Interviewer: What is the target, and where is the site?

Designer: It is HypC, a probable bacterial hydrogenase accessory protein. The site is mostly loops, with a small contribution from strands. Every structure and outcome here is a model prediction, not an experimental result.

Interviewer: The target sequence is: MCLAIPMRVTKVEGDPDDFTTNQIATVDVDGISKEIRLDIVDHWPSIGDYLIIHAGFAIHSLEPKEAERNLELLRELAASTPDELLYKIP

The starting nanobody, numbered sequentially along its chain, is: EVQLLESGGGEVQPGGSLRLSCAASGFTISSSIMSWYRQAPGKQREWVSTIRPFDRKSYAESVKGRFTISRDNAKNTLYLQMSSLRAEDTAVYYCAKHEFYGDALPMESPIYWGQGTLVTVKP

A model of the two together, with the target as the first chain:
Amino acid sequence: MCLAIPMRVTKVEGDPDDFTTNQIATVDVDGISKEIRLDIVDHWPSIGDYLIIHAGFAIHSLEPKEAERNLELLRELAASTPDELLYKIP
Amino acid sequence: EVQLLESGGGEVQPGGSLRLSCAASGFTISSSIMSWYRQAPGKQREWVSTIRPFDRKSYAESVKGRFTISRDNAKNTLYLQMSSLRAEDTAVYYCAKHEFYGDALPMESPIYWGQGTLVTVKP
């Protein structure tokens, strides 16, 4: 299982109400910009929101507060998980 | 095998209503991006409406407030409820399934088309 790290939105292109427009967000991953498709996202994001991404597509958009809570939970899990168990996740 | 079969077209008076159906097989419509398109004689095919996962719906400006896209997941069937029909709505209406995959590059995805159903709004 791959841990789903929320990724911060820096740009949004398109109109969710017009499917013929672009449906793309740009996220920042360690200083690298990556384009993510918004075709199937549950809620259209704003700049500064975070995305849960699978296979190049956003599935969930999170407000910054929700994303920080998710990141904190992931840090707690990683800190408390023995190395033997971690190799089973990905 | 992806298959889409439209039905429900016919002749209708201006101001009338009609419901189109699209029976889908070979995939599950609830997890798909499904659209209606239409093509009037001598014109290019144009987008009408899309329904996405999480029931997110969108409409072309020309049909907003008059058309409603919906689906019945148990019957694996897509619908287009058309009301307040006008002469300019006369067209062959196509059901479409948009393919999407885990490519992060912006690209047009393949579209699977039905055979179409004719809607004629009498003058």

Is R52Q+F100L expected to enhance or reduce affinity?

Designer: Expected to enhance it greatly, so this becomes the parent. In CDR2, Gln52 keeps arginine's contacts, touching target Phe19 and hydrogen-bonding to Gln23 and the Asp39 backbone. In CDR3, Leu100 still meets target Ile40 and Phe57. Binder Arg56 newly reaches target Pro16 and Trp44. Neither mutation can take sole credit.

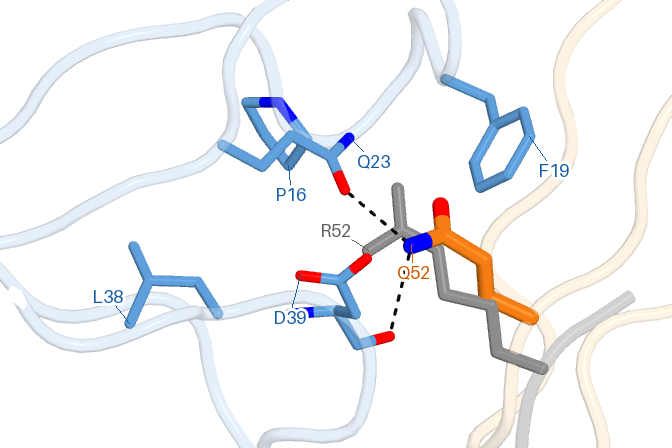
R52Q, old side chain gray and new orange, with target Phe19, Gln23 and Asp39 in blue. Dashes in these pictures mark polar contacts in a single prediction; a bond that most other predictions lack is treated as absent in the text.

Interviewer: Does I33F+P106A improve recognition?

Designer: No, predicted recognition worsens sharply. The parent's Ile33, in CDR1, and Pro106, in CDR3, both rest against target Phe19. The mutant cannot be placed reliably, so disrupted packing there is only an inference.

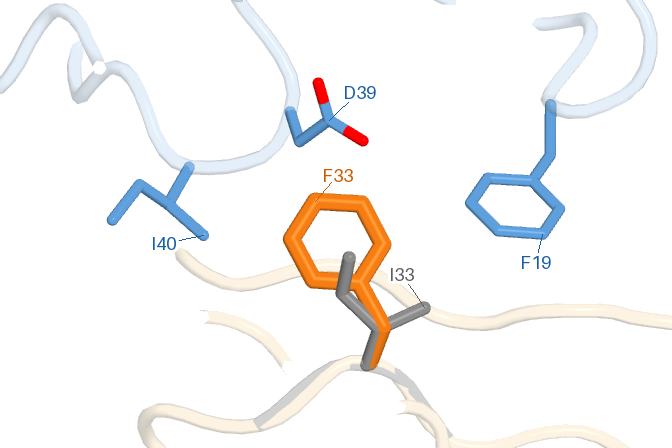
I33F overlaid on the parent's pose, with target Phe19 and Ile40.

Interviewer: Does Q52R+H98I bind more strongly than the parent?

Designer: No, predicted binding is much weaker. Arginine returns, and CDR3 loses a histidine that touches target Phe19. With no trustworthy pose, the cause stays open.

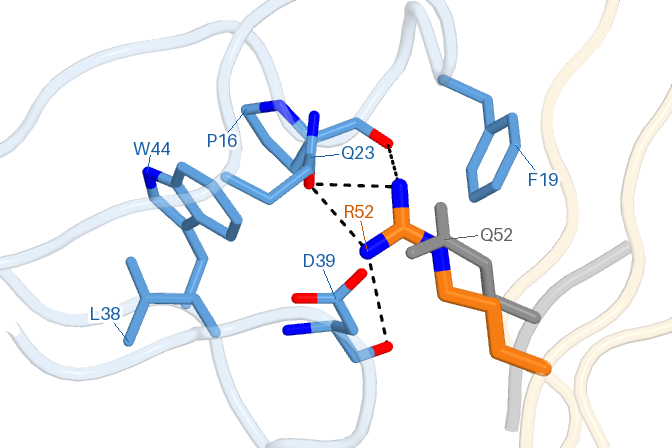
Q52R with target Phe19, Gln23 and Asp39.

Interviewer: Should Q52N+F54K raise or lower affinity?

Designer: It is expected to lower it greatly. The binder's hydrogen-bonding amide is shortened, and a flexible cation replaces the CDR2 ring lying against target Val41 and Asp42. Either could matter, and the new contacts are uncertain.

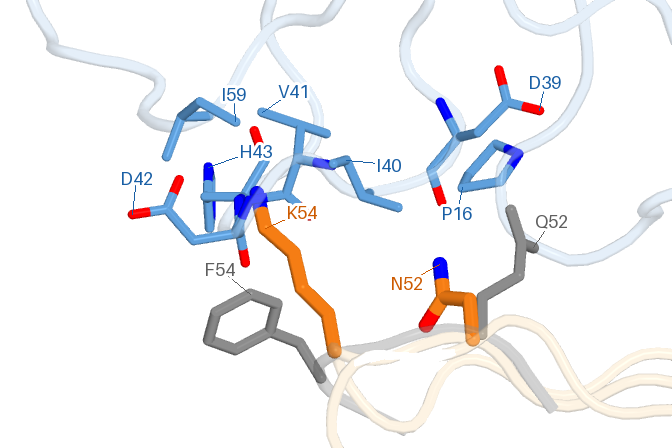
Q52N+F54K overlaid on the parent's pose, with target Asp39, Val41 and Asp42.

Interviewer: Is recognition better with P53W+F54K?

Designer: No, it is predicted to be far worse. Binder Pro53 sits against target Ile40, where tryptophan may be too bulky. But the neighbouring phenylalanine goes too, and no dependable pose emerges.

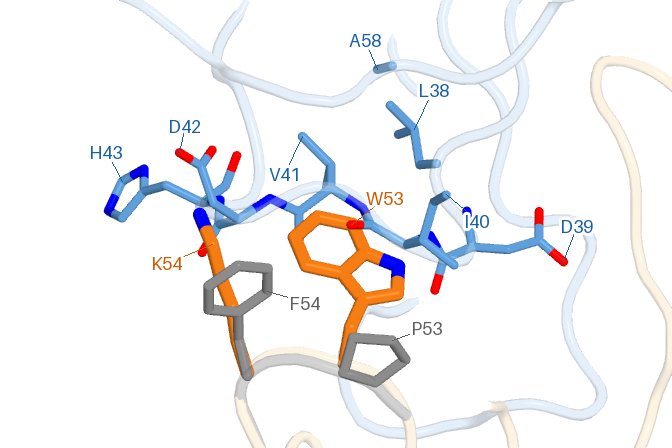
P53W+F54K overlaid on the parent's pose, with target Ile40, Val41 and Asp42.

Interviewer: Does L105P strengthen binding?

Designer: Yes, stronger binding is predicted, making this the parent. In CDR3, Leu105 only grazes target Asn22, whereas proline settles against target Arg37. Binder Pro106 gains contact with target Asp39, although the backbones of binder Tyr101 and Ala104 lose their hydrogen bonds to Arg37. Proline may stiffen the loop in a useful shape.

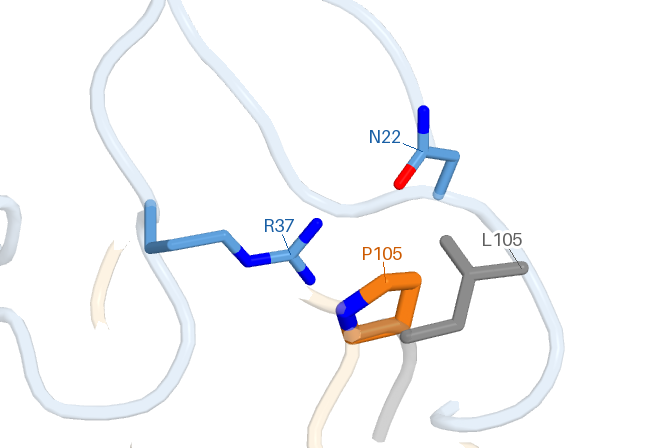
L105P with target Asn22 and Arg37.

Interviewer: Is L100I expected to help or hurt affinity?

Designer: Expected to hurt badly. The parent's leucine contacts target Ile40 and Phe57, while the mutant has no reliable placement. Isoleucine is similarly hydrophobic but branches nearer the backbone, suggesting that shape matters.

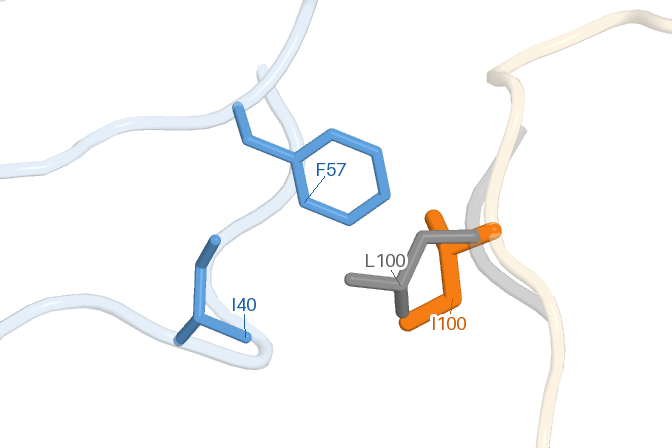
L100I overlaid on the parent's pose, with target Ile40 and Phe57.

Interviewer: Does S58T improve recognition?

Designer: No, modelled recognition falls steeply. Ser58 in CDR2 hydrogen-bonds to the target backbone at Asp17, Asp18 and Phe19. Threonine keeps the hydroxyl, but its extra methyl may crowd that loop. The mutant's pose is uncertain.

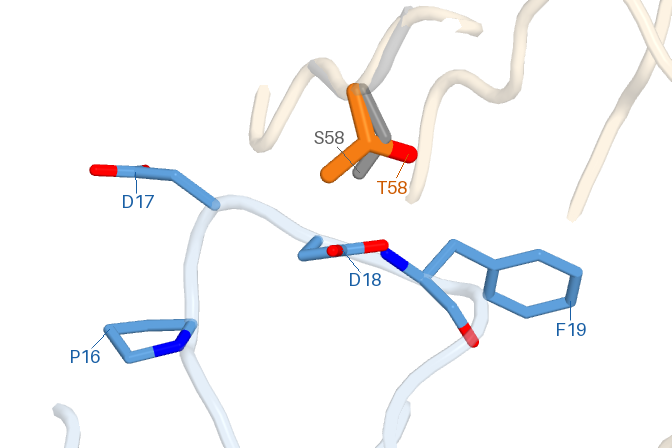
S58T overlaid on the parent's pose, with target Asp17, Asp18 and Phe19.

Interviewer: Does F54V give tighter binding?

Designer: No, predicted binding weakens. Phenylalanine covers target Val41 and Asp42, while valine reaches only Asp42. The smaller side chain probably buries less hydrophobic surface.

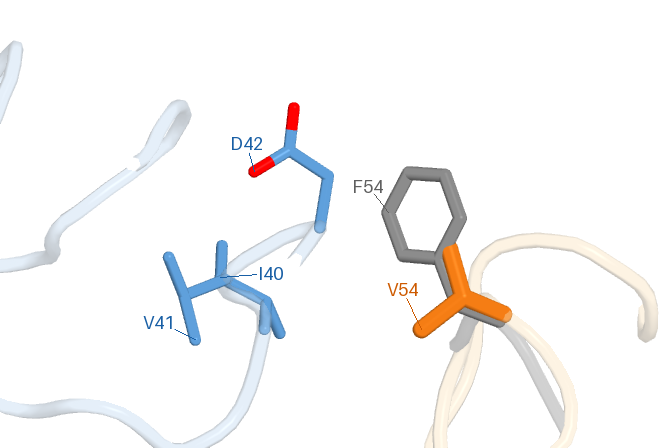
F54V with target Val41 and Asp42.

Interviewer: Which way should M107P move affinity?

Designer: Far down, by prediction. Met107 in CDR3 leans on target Phe19. Proline lacks that reach and restricts the backbone, but without a credible pose, either explanation is tentative.

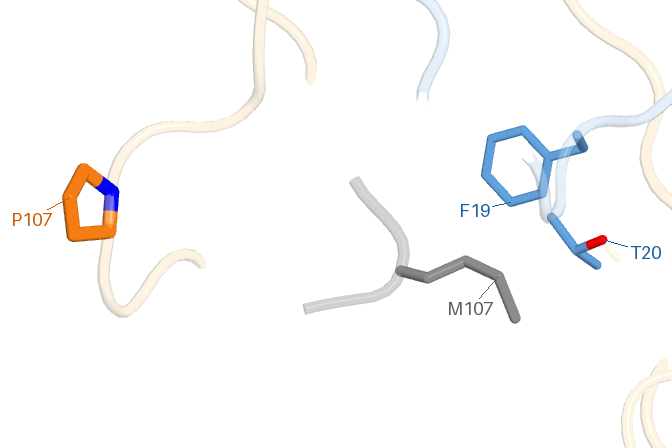
M107P overlaid on the parent's pose, with target Phe19 and Thr20.

Interviewer: Does R56I recognize the target better?

Designer: No, computed recognition is much poorer. Arg56 in CDR2 contacts target Pro16 and Trp44 and hydrogen-bonds to the Leu38 and Asp39 backbone. An isoleucine side chain cannot donate such bonds, a plausible cause, though the mutant's placement is unresolved.

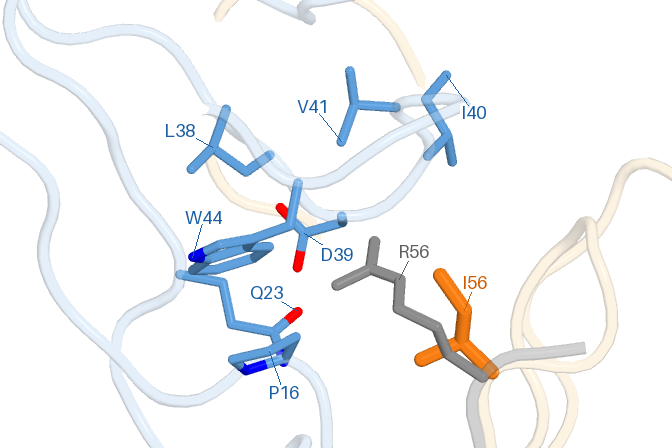
R56I overlaid on the parent's pose, with target Pro16, Leu38, Asp39 and Trp44.

Interviewer: Does Q52K+S58N strengthen binding?

Designer: No, modelled binding weakens greatly. Binder Lys52 keeps the hydrogen bond to target Gln23 but loses the one to Asp39. Binder Asn58 bonds to the target backbone at Pro16 and Phe19, giving up the bonds at Asp17 and Asp18. Binder Arg56 also loses its backbone bonds, suggesting that these positions work as a network.

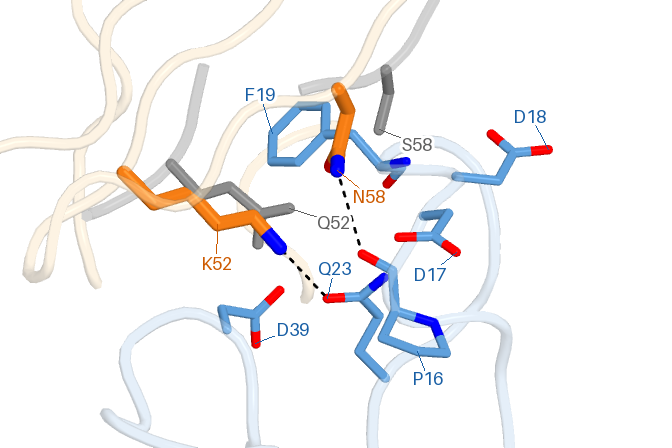
Q52K+S58N with target Pro16, Phe19, Gln23 and Asp39.

Interviewer: Is Q52R alone expected to enhance or reduce affinity?

Designer: Expected to reduce it. Arginine keeps glutamine's contacts and adds a hydrogen bond to the target's Pro16 backbone. However, binder Arg56 loses target Pro16, Trp44 and its Asp39 bond, while gaining Val41. The two arginines may compete for space or repel each other.

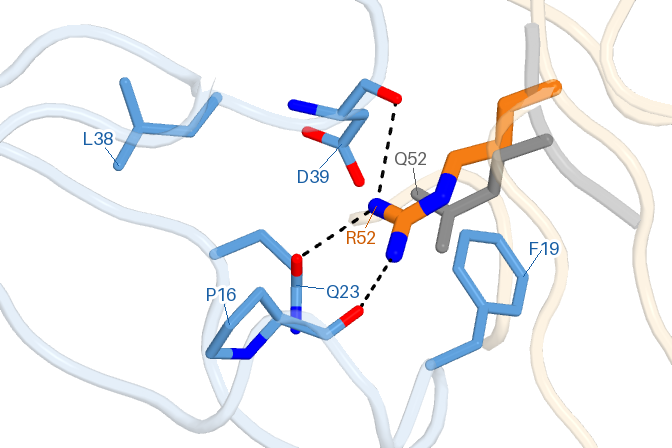
Q52R with target Pro16, Phe19, Gln23 and Asp39.

Interviewer: Does L100Y improve recognition?

Designer: No, predicted recognition is far worse. Tyrosine still meets target Ile40 and Phe57, and binder Ser58 loses its bond to the target's Asp18 backbone. That hardly explains so large a drop; perhaps a bigger, more polar side chain fits this patch poorly.

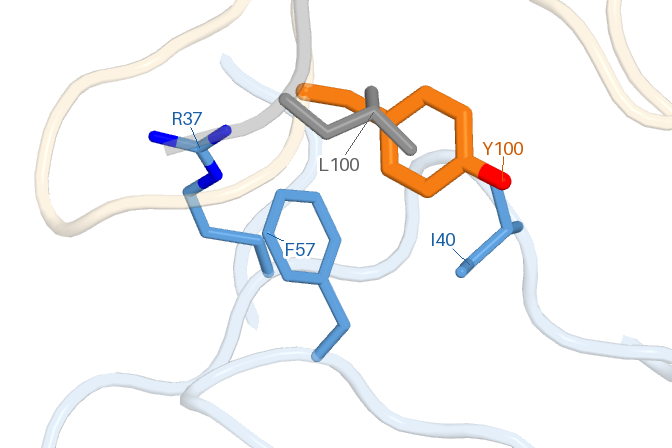
L100Y with target Ile40 and Phe57.

Interviewer: Does A104R bind more strongly than the parent?

Designer: Yes, stronger binding is predicted, and the mutation is carried forward. At this CDR3 position, alanine and arginine both merely brush target Arg37, so the contacts do not explain the gain.

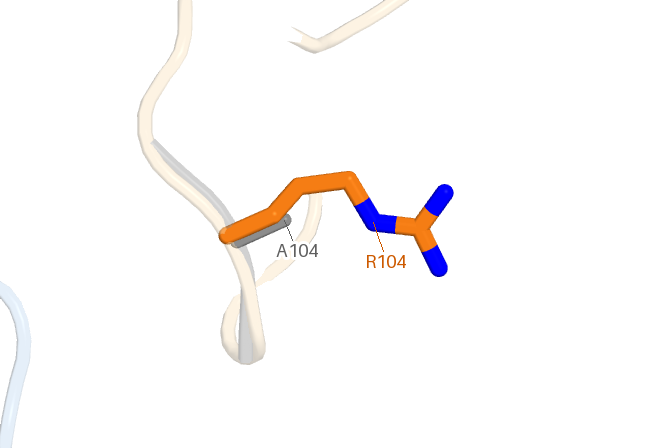
A104R, with no target residue close enough to be drawn.

Interviewer: Should Q52N+Y101W raise or lower affinity?

Designer: It is expected to lower it sharply. Binder Asn52 keeps the bond to the target's Asp39 backbone but loses Phe19 and Gln23. In CDR3, Tyr101 skims target Arg37 and Phe57, and tryptophan skims only Phe57. Asparagine may be too short, though its effect is not isolated.

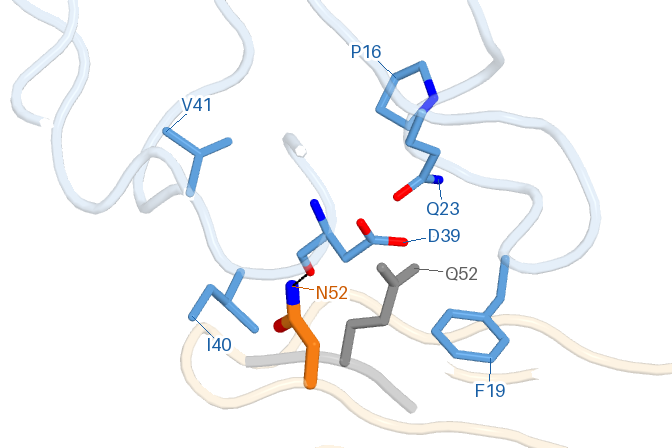
Q52N with target Phe19, Gln23 and Asp39.

Interviewer: Which design ranks best overall?

Designer: R52Q+F100L+A104R+L105P, predicted to bind far better than the start: EVQLLESGGGEVQPGGSLRLSCAASGFTISSSIMSWYRQAPGKQREWVSTIQPFDRKSYAESVKGRFTISRDNAKNTLYLQMSSLRAEDTAVYYCAKHELYGDRPPMESPIYWGQGTLVTVKP

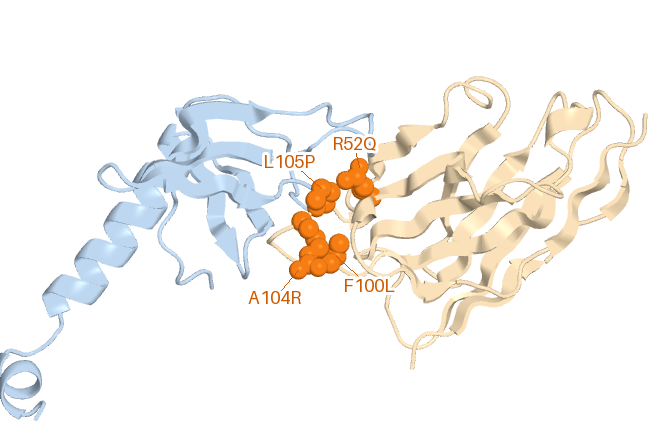
The final complex, target pale blue and binder pale orange, with side chains that differ from the start as orange spheres.

Interviewer: What does this target want from a binder?

Designer: The predictions favor surrounding target Phe19, here with binder Ile33, Trp47, Thr50, His98, Pro106 and Met107. They also favor a CDR2 hydrogen-bond network aimed largely at the target's backbone: a neutral amide of glutamine's length at 52, arginine at 56 and a small serine at 58.

For packing, they prefer an aromatic ring at binder position 54, leucine at 100 and proline at 105. Arginine at 104 helps for unclear reasons. They disfavor positive charge at 52, branching near the backbone at 54, 56, 58 or 100, tyrosine at 100 and proline at 107.